Client: The target is the copper resistance protein NlpE from Flavobacterium sp., with this sequence: MKKFWMLAAAIFALSCSSDDSADDNQSSVKVDGQKYTYEHLLMSDASDFPLSDADAKTTYFYLVEPVPCSGAPCSRPVGMSITIVQPLGQTSLEGTYQFTPGTIPRANVYDHKSQSQSGAGSVTVTRLDNGEYELRFSEDATLVNQGFARSLKGKVKGNFEVIPFDYRTGNGQTN

The starting nanobody is: QVQLVESGGGLVQPGRSLRLSCAASGYISSDFSKAWYRQAPGKQRELVASINDDGKTYYADSVKGRFTISRDNGKNTVYLQMNSLKPEDTAVYYCNVPEIQYWGQGTQVTVSS

Where does it sit?

Consultant: All structures and binding changes here come from computation, not experiment. Numbering runs sequentially along each chain, without an antibody scheme. The nanobody's CDR2 lies against the target loop holding F49, P50 and L51. CDR1 and CDR3 reach strands bearing target Y60, Y62 and Y110, with H112 nearby. Each trial mutates the template, meaning the best design so far.

Client: How does E99F with Q101G, in CDR3, look for binding?

Consultant: Promising: predicted binding improves, and this becomes the template. E99 touched target Y60 and made a backbone hydrogen bond to S81. F99 nestles among target A46, F49, Y60 and F165, nonpolar surroundings that should suit a ring. G101 gives up glutamine's contact with target Y62, but both new residues bond to Q173 through their backbones. Either mutation could be responsible.

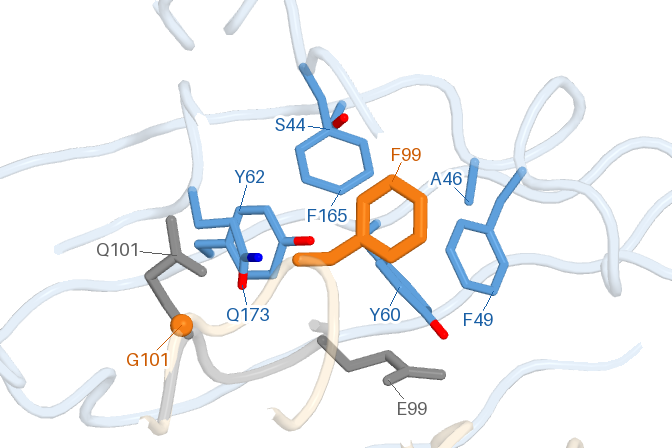
E99F and Q101G near target F49, Y60 and F165, with the old binder overlaid on the new pose: old side chains gray, new orange, target blue. Here and below, any dashes link polar atoms that lie close in one sampled model; the description keeps to bonds found in a majority of the models.

Client: Briefly: T57I plus Y102L, and binding?

Consultant: They impair it in the model. CDR2 position 57 only grazes target L51 either way. In CDR3, leucine still touches target H112 but lacks tyrosine's hydrogen bond to it, and binder Y27 loses its hold on target Q115. The missing hydroxyl is a plausible cause.

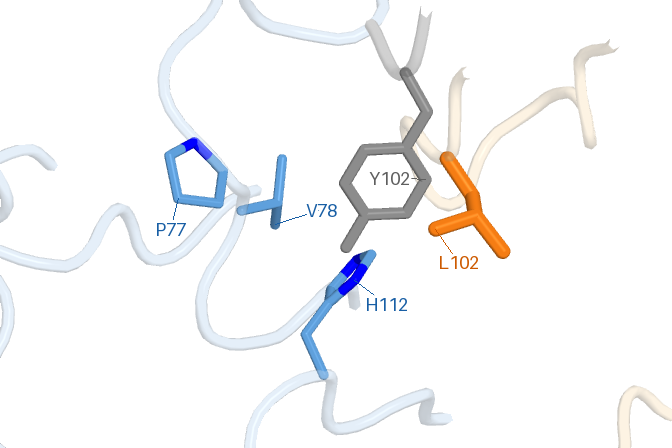
Y102L beside target P77, V78 and H112.

Client: What's I100L likely to do to binding?

Consultant: Likely nothing, so the template stays. This CDR3 residue trades a backbone hydrogen bond to target T174 for contact with Y110 and H112, perhaps an even exchange.

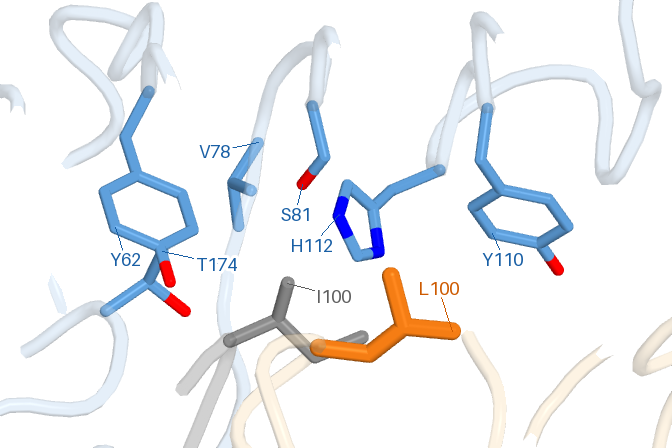
I100L near target Y110, H112 and T174.

Client: Is the F99E, G101M variant worth pursuing?

Consultant: Not for binding; the prediction is about unchanged. E99 loses most of the ring's nonpolar contacts but hydrogen-bonds to target S81, T83 and N108. M101 reaches target Y62, V78, N171 and Q173. Those gains may offset the lost ring.

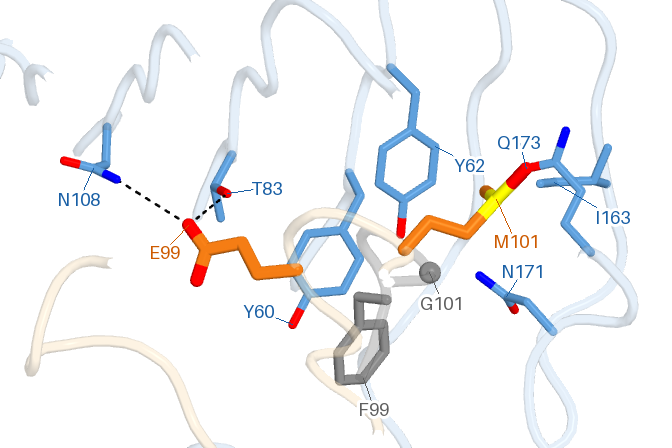
F99E and G101M near target Y62, T83 and N108, with the old binder overlaid on the new pose.

Client: Does F32V with Y58K weaken or strengthen binding?

Consultant: It weakens predicted binding greatly, leaving no reliable placement. In the template, CDR1's F32 rests against target Y110, and CDR2's Y58 against P50 and L51. Shrinking one ring and replacing the other with a charged side chain could each cost nonpolar contact.

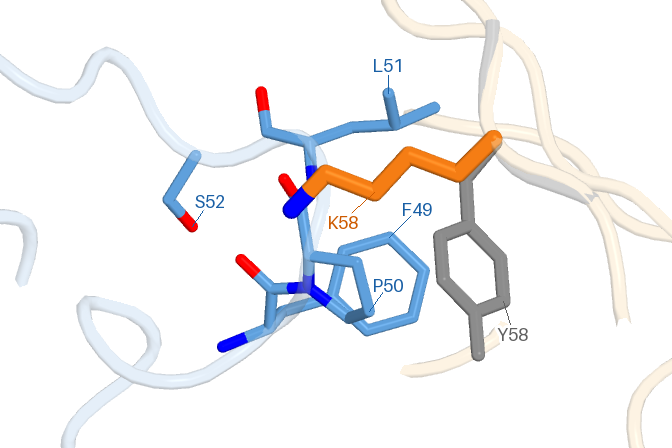
Y58K near target P50 and L51, overlaid on the template's pose.

Client: How does P98V look?

Consultant: Very promising: modelled binding improves greatly, making this the template. Proline at this CDR3 position touched target F49; valine touches F165 too, and binder S33 also meets F49. Valine probably fits this aromatic patch better, and it frees the backbone from proline's constraint.

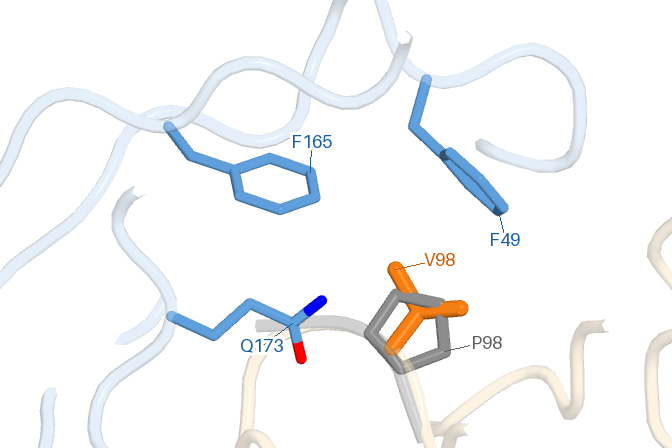
P98V beside target F49 and F165.

Client: Briefly: S33F plus N96Y?

Consultant: They badly impair predicted binding. In CDR1, F33 adds target L51 to serine's contact with F49. In CDR3, Y96 keeps asparagine's hydrogen bond to target Q173. However, binder G101 loses its bond to Q173, and Y102 its contact with target N175. The bulky rings may displace their neighbours.

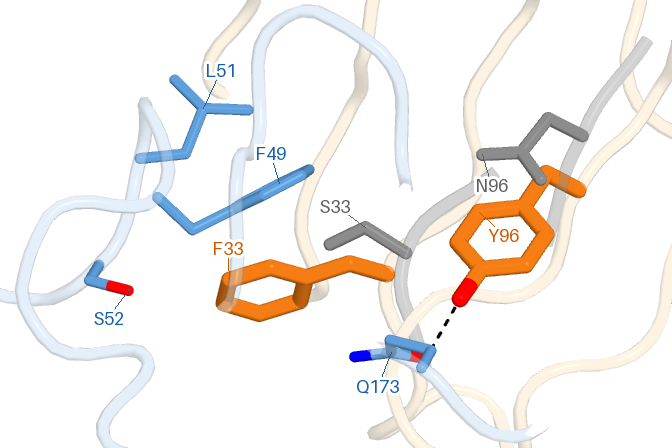
S33F and N96Y near target F49, L51 and Q173.

Client: What are G26S, F32I, V97A and V98P likely to do together?

Consultant: Likely diminish binding sharply; the complex can't be modelled with confidence. Binder G26 and V97 only skimmed the target, but F32 lay against target Y60, S81 and Y110. V98P also undoes the previous gain, making it a suspect alongside the lost ring.

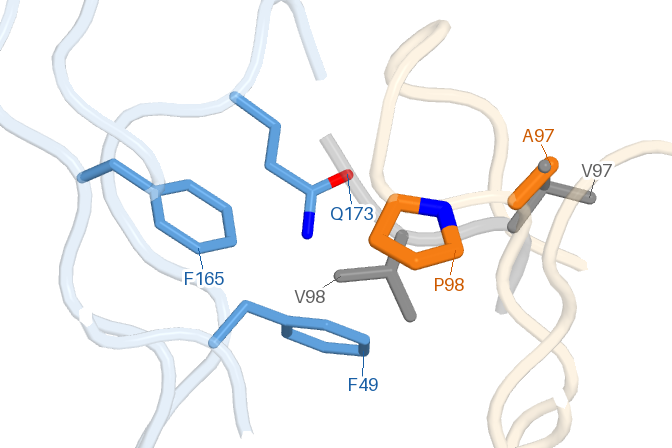
V98P and V97A near target F49, F165 and Q173.

Client: Is S50R worth pursuing?

Consultant: No, it is predicted to bind far worse, with no dependable pose. This CDR2 serine just brushes target F49 and L51. A long, charged arginine probably fits poorly beside that greasy loop.

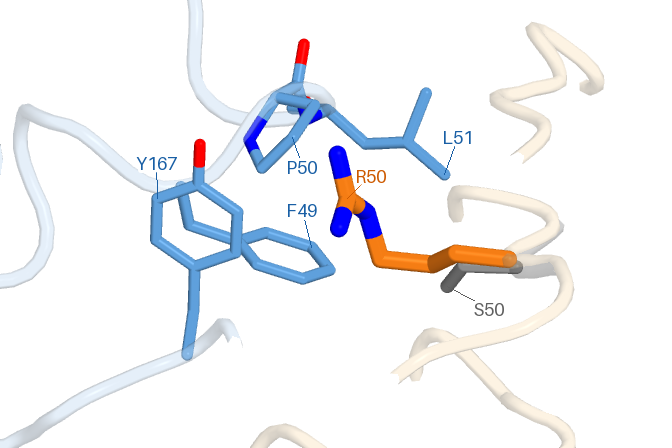
S50R near target F49, P50 and L51, overlaid on the template's pose.

Client: Does D31S with F99E weaken or strengthen binding?

Consultant: It weakens computed binding greatly, and the nanobody shifts. In CDR1, S31 exchanges aspartate's contact with target N108 for a hydrogen bond to Q117. E99 keeps only target Y60 from the ring's partners. Unlike the earlier glutamate variant, this one has neither M101 nor the bonds to target T83 and N108, which may explain the difference.

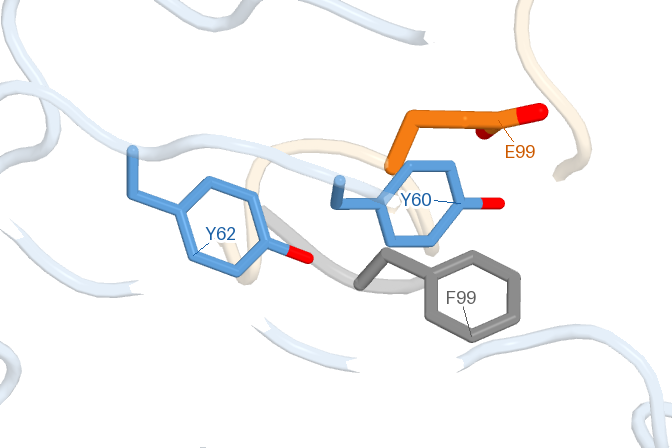
F99E near target Y60 and Y62, with the old binder overlaid on the new pose.

Client: How do I28V, S29M, D31Y and N52F look?

Consultant: Very poor; predicted binding deteriorates and the placement becomes uncertain. Binder I28 only grazed target Y110, while S29 hydrogen-bonded to Q117, D31 touched N108 and N52 touched L51. Replacing those three small polar residues with bulky ones may crowd the interface.

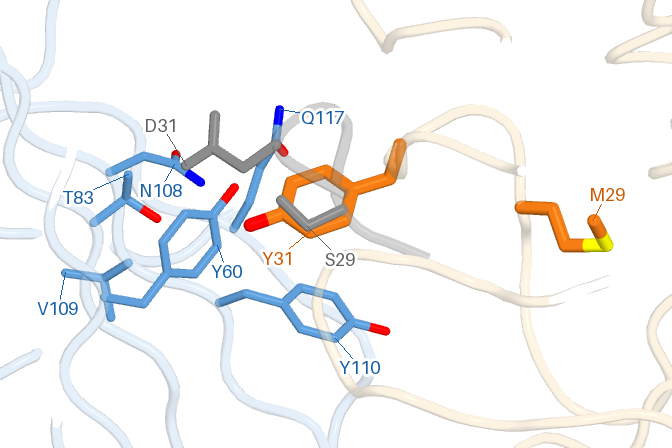
D31Y and S29M near target N108, Y110 and Q117, overlaid on the template's pose.

Client: Briefly: N52V plus Y58V, in CDR2?

Consultant: No real predicted effect, so the template stays. V52 touches target L51 more lightly than asparagine did, while V58 retains tyrosine's contacts with P50 and L51. A smaller nonpolar side chain apparently suffices at 58.

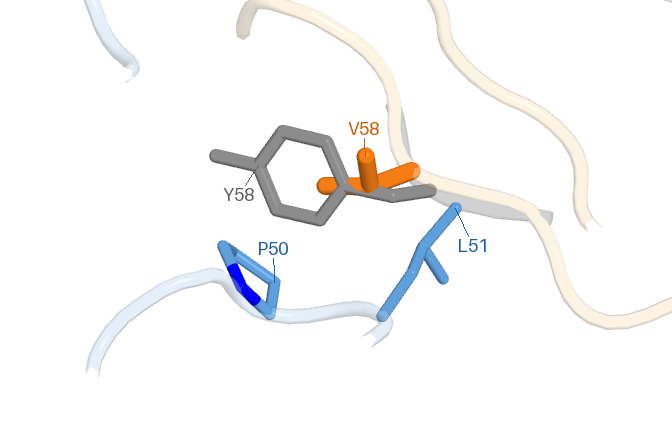
Y58V beside target P50 and L51.

Client: What are D31P, S33P, K34R and I100L likely to do?

Consultant: Likely enhance binding, and all four enter the template. P31 loosens the contact with target N108, P33 keeps that with F49, and position 34 makes no steady contact either way. L100 adds target Y110 to H112 but loses backbone bonds to T174 and N175. The contacts don't explain the gain, and I100L alone was neutral earlier. The prolines may stiffen CDR1 in a useful shape.

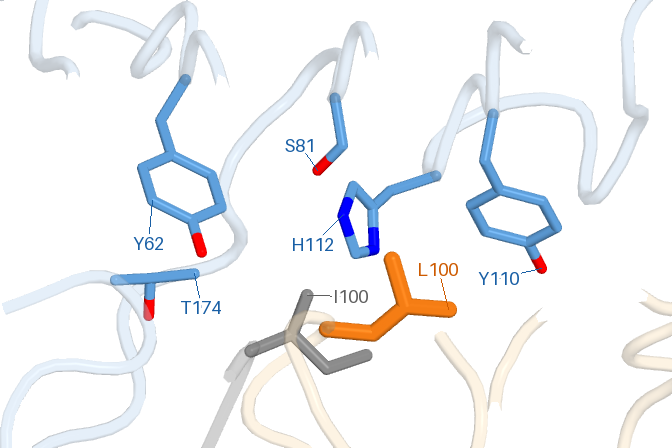
I100L near target Y110, H112 and T174.

Client: Is the S29K, F32Y, P33V, V97S variant worth pursuing?

Consultant: No, it binds far worse in the model. K29 loses serine's hydrogen bond to target Q117. Y32 keeps target Y110 and bonds to N108, but leaves Y60. V33 still meets target F49, and position 97 remains peripheral. Either lost contact could matter, as could greater loop flexibility.

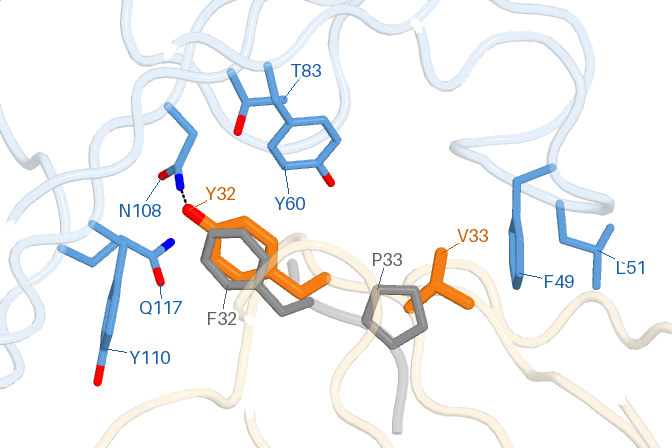
F32Y and P33V near target F49, Y60, N108 and Y110.

Client: Does F99P with G101N weaken or strengthen binding?

Consultant: It weakens predicted binding greatly, and no trustworthy pose emerges. Both original residues made backbone bonds to target Q173. Proline removes the aromatic ring and a backbone hydrogen donor, while asparagine adds bulk where glycine sat close to the target.

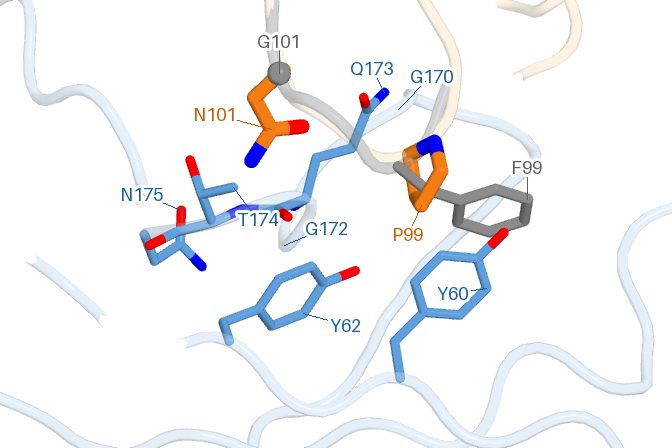
F99P and G101N near target Y60, Y62 and Q173, overlaid on the template's pose.

Client: How do F32W, N52T, L100E and Y102T look?

Consultant: Very poor; computed binding deteriorates, with no convincing placement. Tryptophan enlarges the ring against target Y60 and Y110, and glutamate puts charge where leucine met Y110 and H112. The threonines replace residues that hydrogen-bonded to target L51's backbone and to H112. Any of these could contribute.

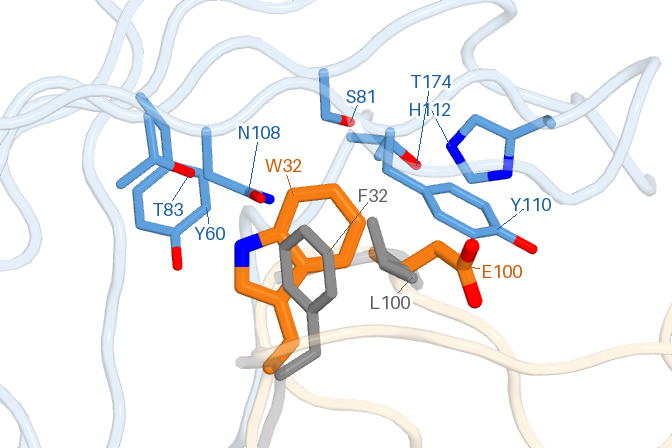
L100E and F32W near target Y60, Y110 and H112, overlaid on the template's pose.

Client: Briefly: Y58G plus V98F?

Consultant: They severely impair predicted binding. F98 adds target P50, F165 and Y167 to valine's contact with F49, but the pose shifts. G58 loses target P50 and scarcely reaches L51. The larger ring may push the nanobody aside just as CDR2 loses its grip.

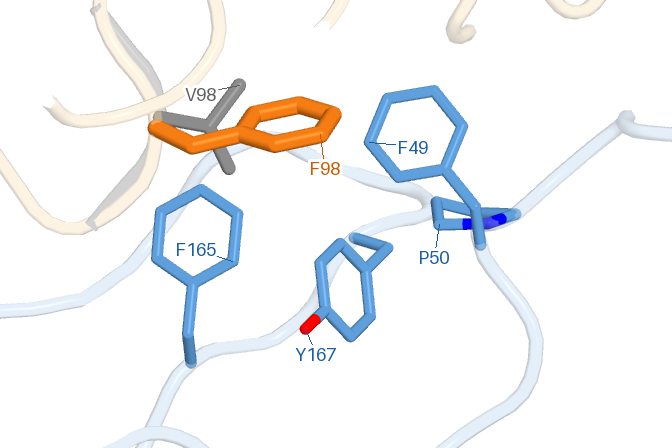
V98F among target F49, P50, F165 and Y167, with the old binder overlaid on the new pose.

Client: Which design comes out best?

Consultant: The one carrying D31P, S33P, K34R, P98V, E99F, I100L and Q101G. It is predicted to bind far better than the start, with a confidently modelled interface. Its sequence is: QVQLVESGGGLVQPGRSLRLSCAASGYISSPFPRAWYRQAPGKQRELVASINDDGKTYYADSVKGRFTISRDNGKNTVYLQMNSLKPEDTAVYYCNVVFLGYWGQGTQVTVSS

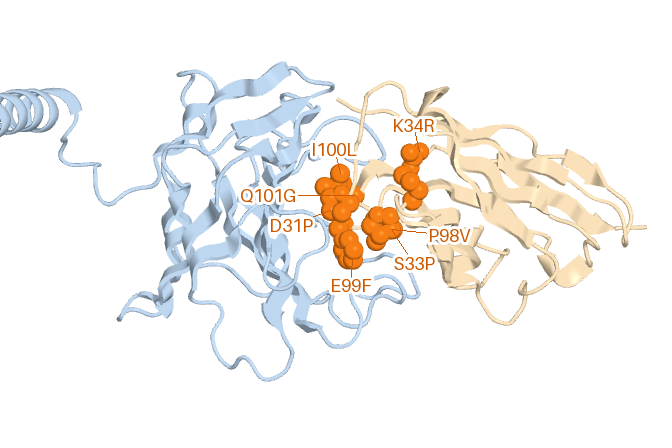
The final complex, target pale blue and binder pale orange, with side chains that differ from the start as orange spheres.

Client: So what does this target want from a binder?

Consultant: The predictions favor nonpolar side chains of the right size around target F49, Y60 and F165. Valine at binder 98 has the clearest support. Phenylalanine suits 99, though glutamate is tolerated alongside M101. They also favor F32 against target Y60 and Y110, leucine or isoleucine at 100, tyrosine or valine at 58, and possibly prolines at 31 and 33.

The best design's hydrogen bonds look worth keeping too: binder S29 to target Q117, Y102 to H112, N96 and the backbones of F99 and G101 to Q173, and framework Y37 and R45 to the target's Y167–N171 stretch.

Avoid arginine at binder 50 and proline at 98. With less certainty, since these mutations come in groups, avoid replacing F32, removing the side chain at 58, or adding bulk at 29, 33, 96 or 98.